# Nanobody designs against a Deinococcus DUF402 domain-containing protein

Target sequence: MATLAHPVKVERHDVPGRQHHTNTGVRPVHTYHRTPHGLYVARTFAGHPRIRHWQAHLLPGLNLVACRYDFHGRREHDYYLDVATITDAGDVWEVRDLYLDLIVHDGLMAEIVDTDELVASRAEGFIGECEALRAVQVAHDTLSGLARARYSLNDWLATRGVRLHWHEWSLLSR

Starting nanobody, numbered sequentially along the chain: DVQLQESGGGLVQAGGSLRLSCAASGSTSGIHKWGWWRQAPGKEREFVARIYFDGDTHLADSVKGRFTISIDSAENTLALQMNRLKPEDTAVYYCFAYDGRYYWGQGTQVTVSS

In silico complex, binder last:
């Protein structure tokens, strides 16, 4: 399985500076809010052909970044869950993306993706055994939890004592 | 299902450039990631580059700094810009898309002469 492997993607959120440092550039952030469960972030995808906005909750206690994307035209999914190690250093939040993600069609189904990238990256030593095990455990626990909650993200999160609030997309266009 | 149609391959001298294109049709709204693999004669298939639905990218170390992957939204087309080509870049280049399953194009030949 040559070359599916890649280093762990590390992103940073500069909360006072309102900047999201991604592997493809620094993006201005419309809003950060600290929440009881982590950090809320919302920003635009300026110039992107299919995505207008993104909002997310960084959830260190669940090892998840719960995302919503505002698509041009047909919505491709209701939620996107990144499996991640999240470090809250106050002014700066660091997100280590652990390869596995869940695509959630709320109330209907969910799917784990990018298992091939995790396996390849572990084989090449880009991720250690402990973090790789965490990624698998979190992804499976999340999928099983969603299944028990009939694939309602809000209902599953409620069983974990978590309630997420999302902004209306129209408020992010200003 | 996703259908992929590649174009842009050909013969080029070392140091030159080529731009490959991959047009996607069918049920394309669910594509999570897509990109390029290549296969040289007698060698295993090798990852080249991929781009995710949100614009995140990964390139193989052997092509980093020389190749750029992008999406042309106006044409629903994946592109691979290949600069400073070397003879070792000679291969059949395959476009792929992934929506939970992998779909592959027919391949396009790139030949880099010294």
């Amino acid at each position: 399985m040559a070359t599916l492997a890649h280093p762990v993607k590390v992103e940073r959120h500069d909360v006072p500076g309102r900047q999201h440092h991604t592997n493809t550039g620094v993006r201005p952030v419309h809003t950060y809010h600290r929440t009881p469960h982590g950090l809320y972030v919302a920003r635009t995808f300026a110039g992107h052909p299919r995505i207008r906005h993104w909002q997310a909750h960084l959830l260190p206690g669940l090892n998840l970044v719960a995302c919503r994307y505002d698509f041009h035209g047909r919505r491709e999914h209701d939620y996107y869950l990144d499996v991640a190690t999240i470090t809250d250093a106050g002014d700066v939040w660091e997100v280590r993306d652990l390869y596995l993600d869940l695509i959630v069609h709320d109330g209907l189904m969910a799917e784990i993706v990018d298992t091939d990238e995790l396996v390849a990256s572990r084989a090449e030593g880009f991720i250690g055994e402990c973090e790789a095990l965490r990624a698998v455990q979190v992804a499976h626990d999340t999928l099983s939890g969603l299944a028990r909650a009939r694939y309602s993200l809000n209902d599953w999160l409620a069983t974990r004592g978590v309630r997420l609030h999302w902004h209306e997309w129209s408020l992010l266009s200003r | 299902d996703v259908q992929l149609q590649e174009s842009g391959g050909g013969l080029v001298q070392a140091g030159g450039s080529l731009r490959l294109s991959c047009a996607a049709s069918g049920s394309t709204s669910g594509i999570h990631k897509w990109g390029w693999w290549r296969q040289a004669p007698g060698k295993e298939r090798e990852f080249v580059a991929r781009i995710y639905f949100d614009g995140d990218t990964h390139l193989a170390d052997s092509v980093k700094g020389r190749f750029t992957i992008s999406i042309d939204s106006a044409e629903n087309t994946l592109a691979l810009q290949m600069n400073r080509l070397k003879p070792e870049d000679t291969a059949v280049y395959y476009c792929f898309a992934y929506d939970g399953r992998y779909y592959w194009g027919q391949g396009t030949q790139v030949t880099v002469s010294s």

All structures and binding effects here were computed, and confirming them would take experiments.

Design 1. Binder aspartate 54, which lay against target Phe45 and Tyr69 from CDR2, was swapped to tyrosine. With this swap, the predicted association seemed to hold. The ring also reached target Tyr80, but binder Asp56 lost its hydrogen bond to target Asn23 and sat near the like-charged Glu11, perhaps cancelling any gain. The starting nanobody remained the parent.

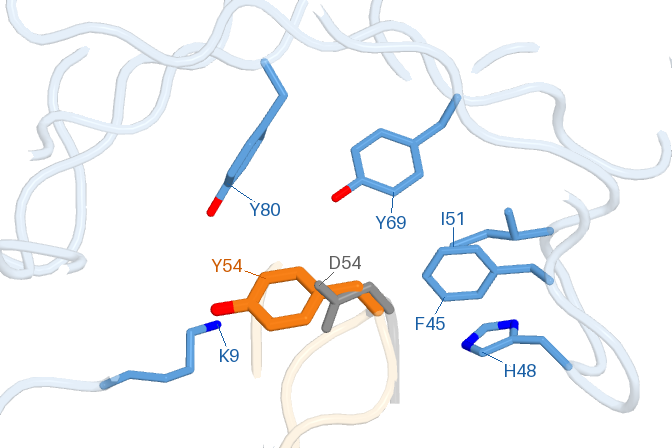
Aspartate 54 (gray) to tyrosine (orange), with target Phe45, Tyr69 and Tyr80 (blue). These views use one predicted model apiece and draw its polar contacts as dashes; some don't hold up in repeat predictions, and the text doesn't count them.

Design 2. The binder swaps were histidine 32 to tryptophan, arginine 50 to glycine, tyrosine 98 to tryptophan and glycine 100 to serine. His32 had touched target Tyr80, Val113 and Asp114; Arg50, target Leu4, His6 and Glu117; and Tyr98, target Val113. Together, the changes sharply decreased predicted affinity. No reliable pose emerged to show why, and the parent stayed.

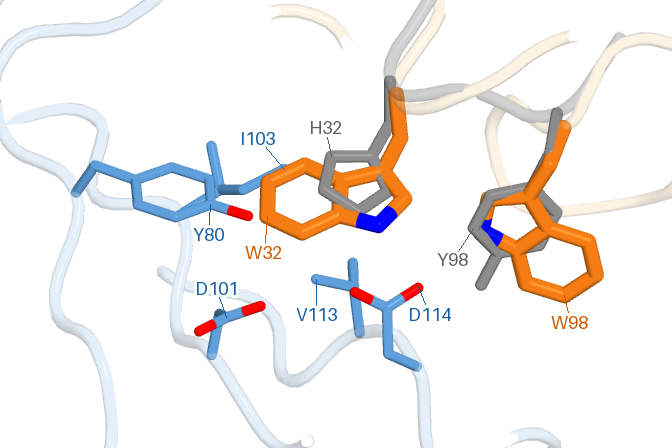
Histidine 32 and tyrosine 98 to tryptophan, overlaid on the parent's pose near target Tyr80 and Val113.

Design 3. This design changed binder glycine 55 to asparagine, histidine 58 to phenylalanine, tyrosine 98 to isoleucine and tyrosine 102 to leucine. These had met target His48 (faintly), His6, Val113 and Asp116, respectively. The target was predicted to find this a far looser partner. Its placement was too uncertain to explain the loss.

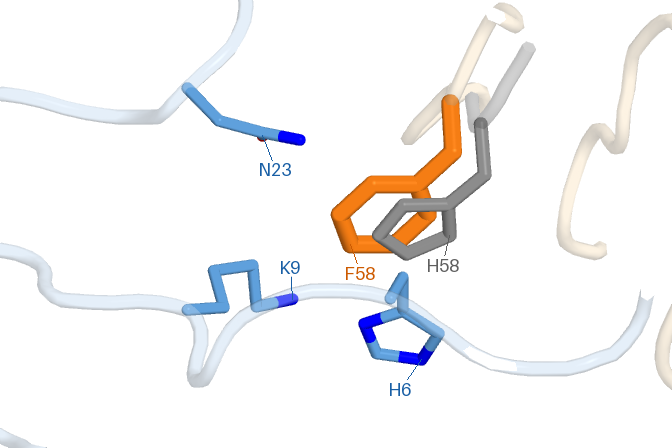
Histidine 58 to phenylalanine, with target His6, Lys9 and Asn23.

Design 4. Binder arginine 50, in CDR2, was swapped to glutamine. It had formed a salt bridge with target Glu117 and hydrogen bonds with target His6 and the Leu4 backbone. With glutamine, the modelled association seemed to improve, and this became the parent. Gln50 hydrogen-bonded to target Glu117, while binder His58 took over the Leu4 backbone bond. That rearrangement may have helped, though the contacts did not clearly explain the gain.

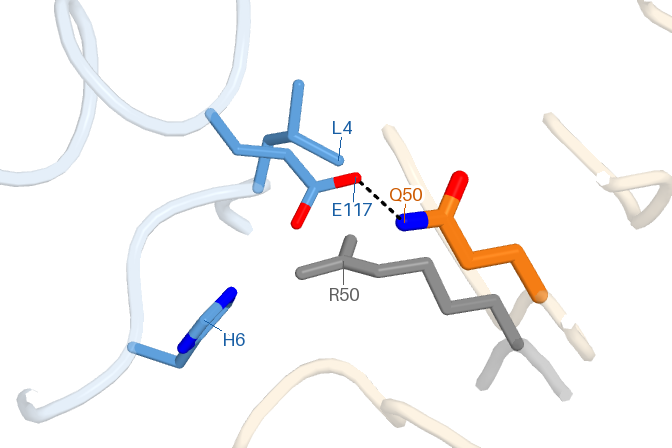
Arginine 50 to glutamine, with target Leu4, His6 and Glu117.

Design 5. The binder swaps were serine 29 to tyrosine, aspartate 54 to leucine, tyrosine 98 to asparagine and tyrosine 102 to arginine. Their respective target contacts had been Arg74, Phe45, Glu111 with Val113, and Asp116. The changes decreased computed affinity and were dropped. Leu54 gained nonpolar contact with target Ile51 and Tyr69, but lost CDR3 hydrogen bonds and a broken salt bridge between binder Asp56 and target Lys9 may have outweighed it.

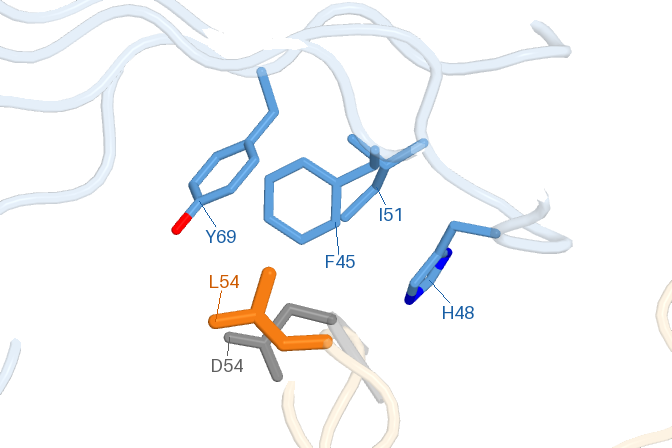
Aspartate 54 to leucine, with target Phe45, Ile51 and Tyr69.

Design 6. In the binder's CDR1, glycine 30 and histidine 32 were both swapped to tyrosine. Gly30 had made no lasting contact, while His32 had rested on target Tyr80, Ile103 and Val113 and hydrogen-bonded to Asp114. The target was predicted to find this a tighter partner, and it became the parent. Tyr30 reached target Arg74, Glu76 and His105, and Tyr32 kept the histidine's contacts while adding a hydrogen bond to target Tyr80. Either ring could have helped by covering more surface.

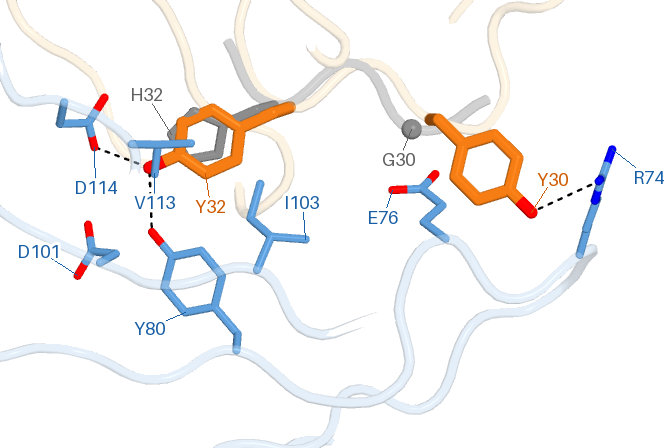
Glycine 30 and histidine 32 to tyrosine, with target Arg74, Glu76, Tyr80 and Asp114.

Design 7. Binder phenylalanine 53, in CDR2, was swapped to isoleucine. Its ring had nestled among target Ile51, Tyr69, Phe71, His77 and Tyr80, with its backbone hydrogen-bonded to His48. With isoleucine, the predicted association seemed to deteriorate. Ile53 touched target Phe71, Arg75 and Tyr80 and lost the backbone bond, suggesting that a smaller, branched side chain fitted this aromatic pocket poorly.

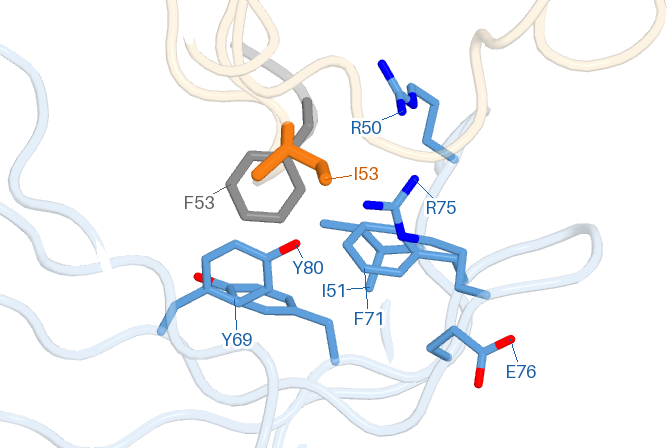
Phenylalanine 53 to isoleucine, with target Ile51, Tyr69, Phe71 and Tyr80.

Design 8. The binder's CDR2 took tyrosine 52 to threonine, phenylalanine 53 to leucine, aspartate 54 to alanine and aspartate 56 to glutamine. These had engaged the target's Glu117, aromatic pocket, Phe45 and Lys9, respectively. The changes greatly decreased predicted affinity. No dependable pose was found, possibly because several neighboring anchors went at once.

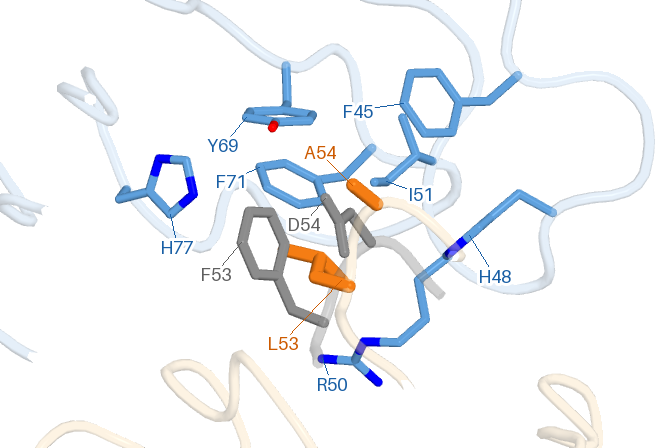
Phenylalanine 53 to leucine and aspartate 54 to alanine, with target Phe45, Tyr69 and Phe71.

Design 9. Binder tyrosine 32, which had hydrogen-bonded to target Tyr80 and Asp114 and covered Ile103 and Val113, was swapped to valine. The target was expected to find this a looser partner. Val32 touched only target Tyr80 and Ile103. It probably lacked both the reach and the polar group this site favored.

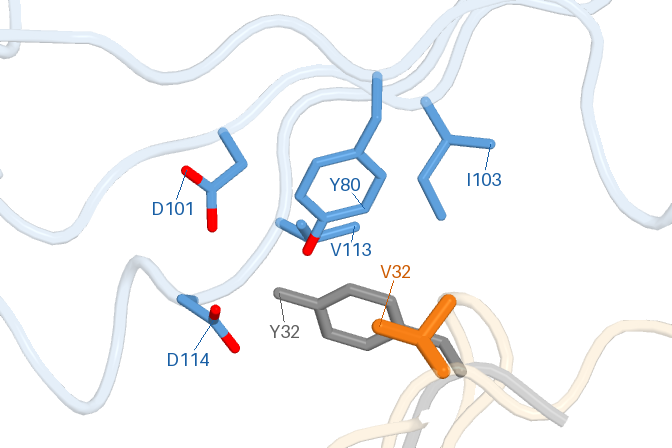
Tyrosine 32 to valine, with target Tyr80, Ile103 and Asp114.

Design 10. The binder swaps were tyrosine 52 to lysine and histidine 58 to tyrosine. Tyr52 had hydrogen-bonded to target Glu117, and His58 to the target's Leu4 backbone. With both swaps, the modelled association seemed to weaken. Lys52 formed salt bridges with target Asp114 and Glu117, but Tyr58 lost the backbone bond, and binder Phe47 and Ala60 let go of target Thr3. A poorer grip on the target's N-terminus may have outweighed the new charge pairs.

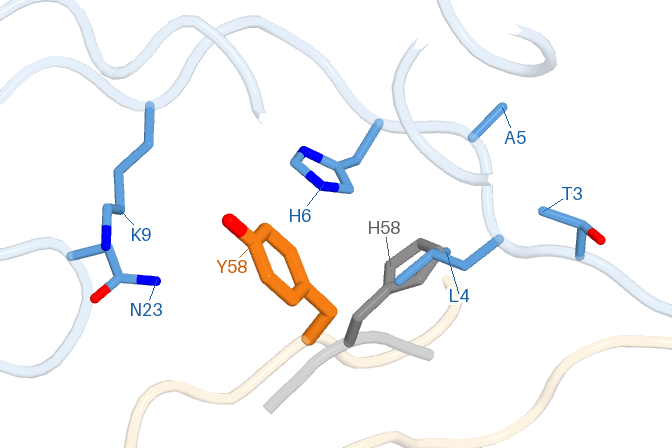
Histidine 58 to tyrosine, with target Thr3, Leu4 and His6.

Design 11. Binder phenylalanine 53, from the aromatic pocket, was swapped to leucine, and tyrosine 98, hydrogen-bonded to target Glu111, to arginine. The pair steeply decreased computed affinity. Arg98 formed a salt bridge with target Asp116, but Leu53 kept only target Ile51 and Phe71. An underfilled pocket plausibly contributed, as in design 7.

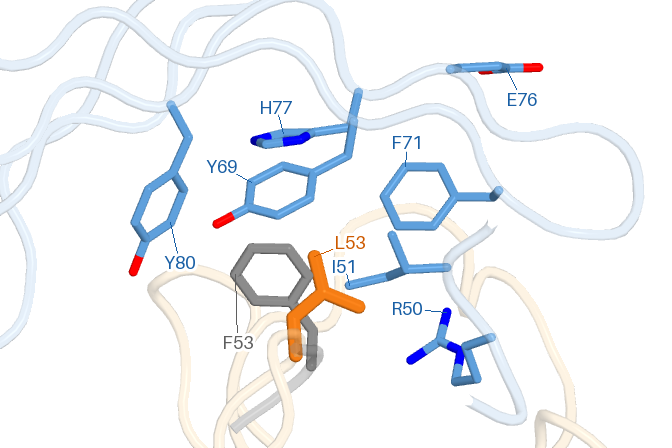
Phenylalanine 53 to leucine, with target Ile51, Phe71 and Tyr80.

Design 12. The binder swaps were aspartate 54 to leucine, aspartate 56 to tyrosine, glycine 100 to aspartate and tyrosine 102 to isoleucine. Asp54 had touched target Phe45 and Asp56 had paired with target Lys9, while the others only grazed the surface. The target was predicted to find this a much looser partner. The binder adopted a different pose, with Tyr56 against target Pro7 and Phe126, and no single swap could be blamed.

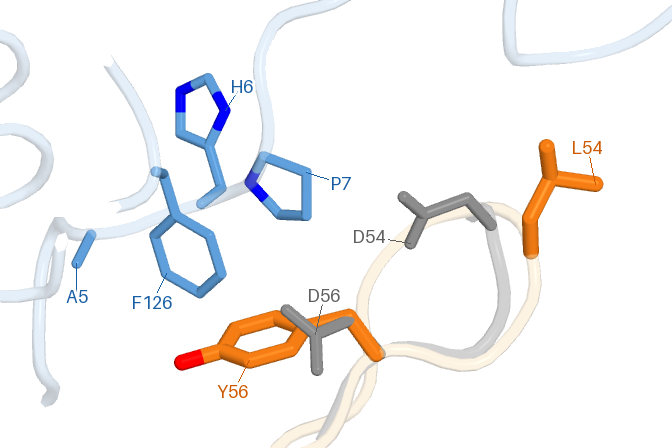
Aspartate 56 to tyrosine and aspartate 54 to leucine, with the parent overlaid on the new pose near target Pro7 and Phe126.

Design 13. This design changed binder serine 29 to lysine, lysine 33 to valine, phenylalanine 53 to asparagine and tyrosine 98 to tryptophan. Ser29 had been peripheral, Lys33 had paired with target Asp114 and Glu117, Phe53 had filled the pocket, and Tyr98 had bonded to target Glu111. With these swaps, the predicted association seemed to deteriorate severely. No pose could be trusted, perhaps because both a charged and a nonpolar anchor were gone.

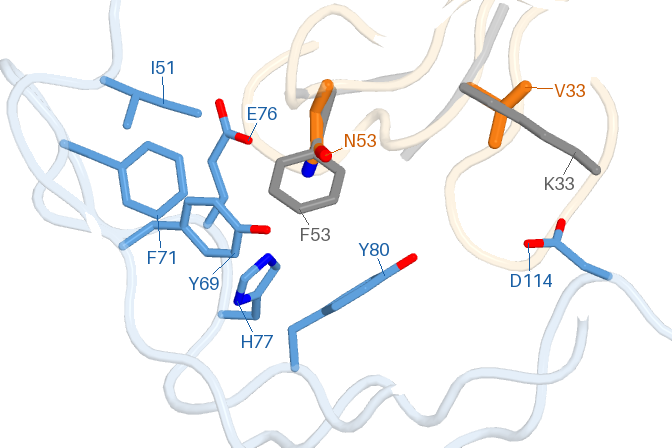
Phenylalanine 53 to asparagine and lysine 33 to valine, overlaid on the parent's pose near target Phe71 and Asp114.

Design 14. Binder tyrosine 32, the hydrogen-bond partner of target Tyr80 and Asp114, was swapped to methionine. The change greatly decreased predicted affinity. Met32 lay against target His77, Tyr80 and Ile103 but made neither bond. Nonpolar contact alone again appeared insufficient, though the contacts did not explain why the loss exceeded valine's.

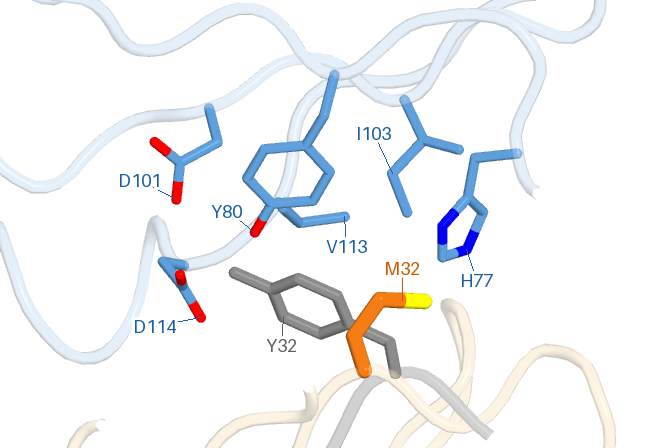
Tyrosine 32 to methionine, with target His77, Tyr80 and Asp114.

Design 15. The binder swaps were tyrosine 30 to glutamate, tyrosine 32 to histidine, lysine 33 to histidine and phenylalanine 53 to glutamine. The old residues had spanned the target's Arg74 and Glu76, the aromatic pocket, and Asp114 and Glu117. The target was expected to find this a far looser partner. It could not be placed reliably, plausibly because ring packing and charge pairing were weakened together.

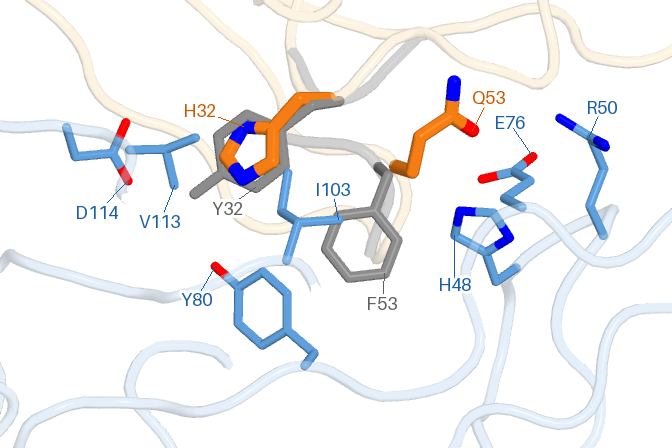
Tyrosine 32 to histidine and phenylalanine 53 to glutamine, overlaid on the parent's pose near target His48, Tyr80 and Asp114.

Design 16. The binder swaps were serine 29 to leucine, glutamine 50 to arginine, tyrosine 52 to lysine and threonine 57 to isoleucine. Gln50 and Tyr52 had hydrogen-bonded to target Glu117, while the others made little or no contact. The changes increased predicted affinity and were kept. Binder Arg50 and Lys52 formed salt bridges with target Glu117 and Asp114, respectively, and binder His58 gained bonds to the backbone of target Thr3 and Ala5. Leu29 and Ile57 made no lasting contact. Better charge matching was a plausible cause, but no swap was isolated, and design 4 had favored glutamine at 50 in another background.

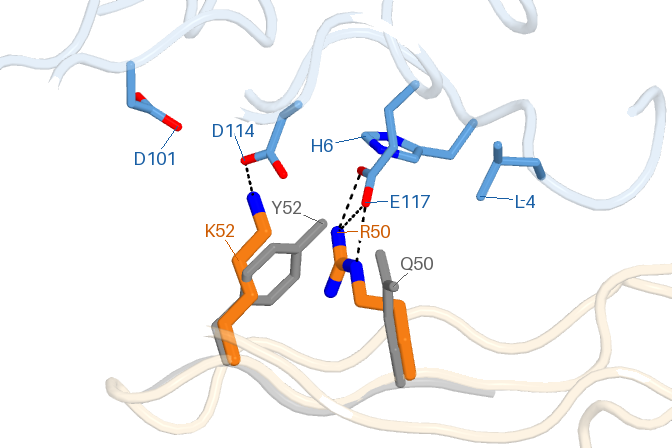
Tyrosine 52 to lysine and glutamine 50 to arginine, with target Asp114 and Glu117.

Design 16 was the best overall, with a confidently modelled interface and far better predicted binding than the start. It differed from the start at Leu29, Tyr30, Tyr32, Lys52 and Ile57.

Final sequence: DVQLQESGGGLVQAGGSLRLSCAASGSTLYIYKWGWWRQAPGKEREFVARIKFDGDIHLADSVKGRFTISIDSAENTLALQMNRLKPEDTAVYYCFAYDGRYYWGQGTQVTVSS

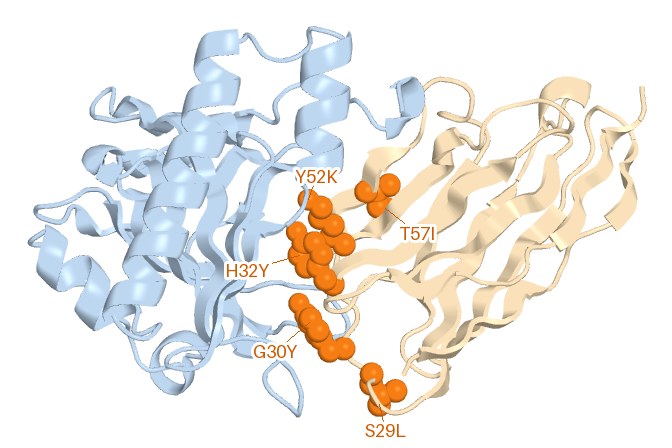
The final complex, with the target pale blue, the binder pale orange and side chains that differ from the start as orange spheres.

The predictions favored two aromatic anchors on the binder: Phe53 in the pocket around target Tyr69 and Phe71, and Tyr32, which combined packing with hydrogen bonds to target Tyr80 and Asp114. Single swaps supported both. With less direct evidence, they favored positive side chains at binder positions 33, 50 and 52, facing target Asp114, Asp116 and Glu117, although position 50 seemed to depend on context. Binder His58 and framework Phe47 held the target's N-terminus, while binder Tyr30 and Tyr98 added contacts with target Glu76 and Glu111.

The predictions argued against aliphatic replacements at binder positions 32 and 53. Designs that removed binder Lys33, Asp56 or Tyr98, or put a larger ring at 58, also fared worse, though always alongside other swaps. New salt bridges did not appear to compensate for an underfilled pocket or a loosened hold on the target's N-terminus.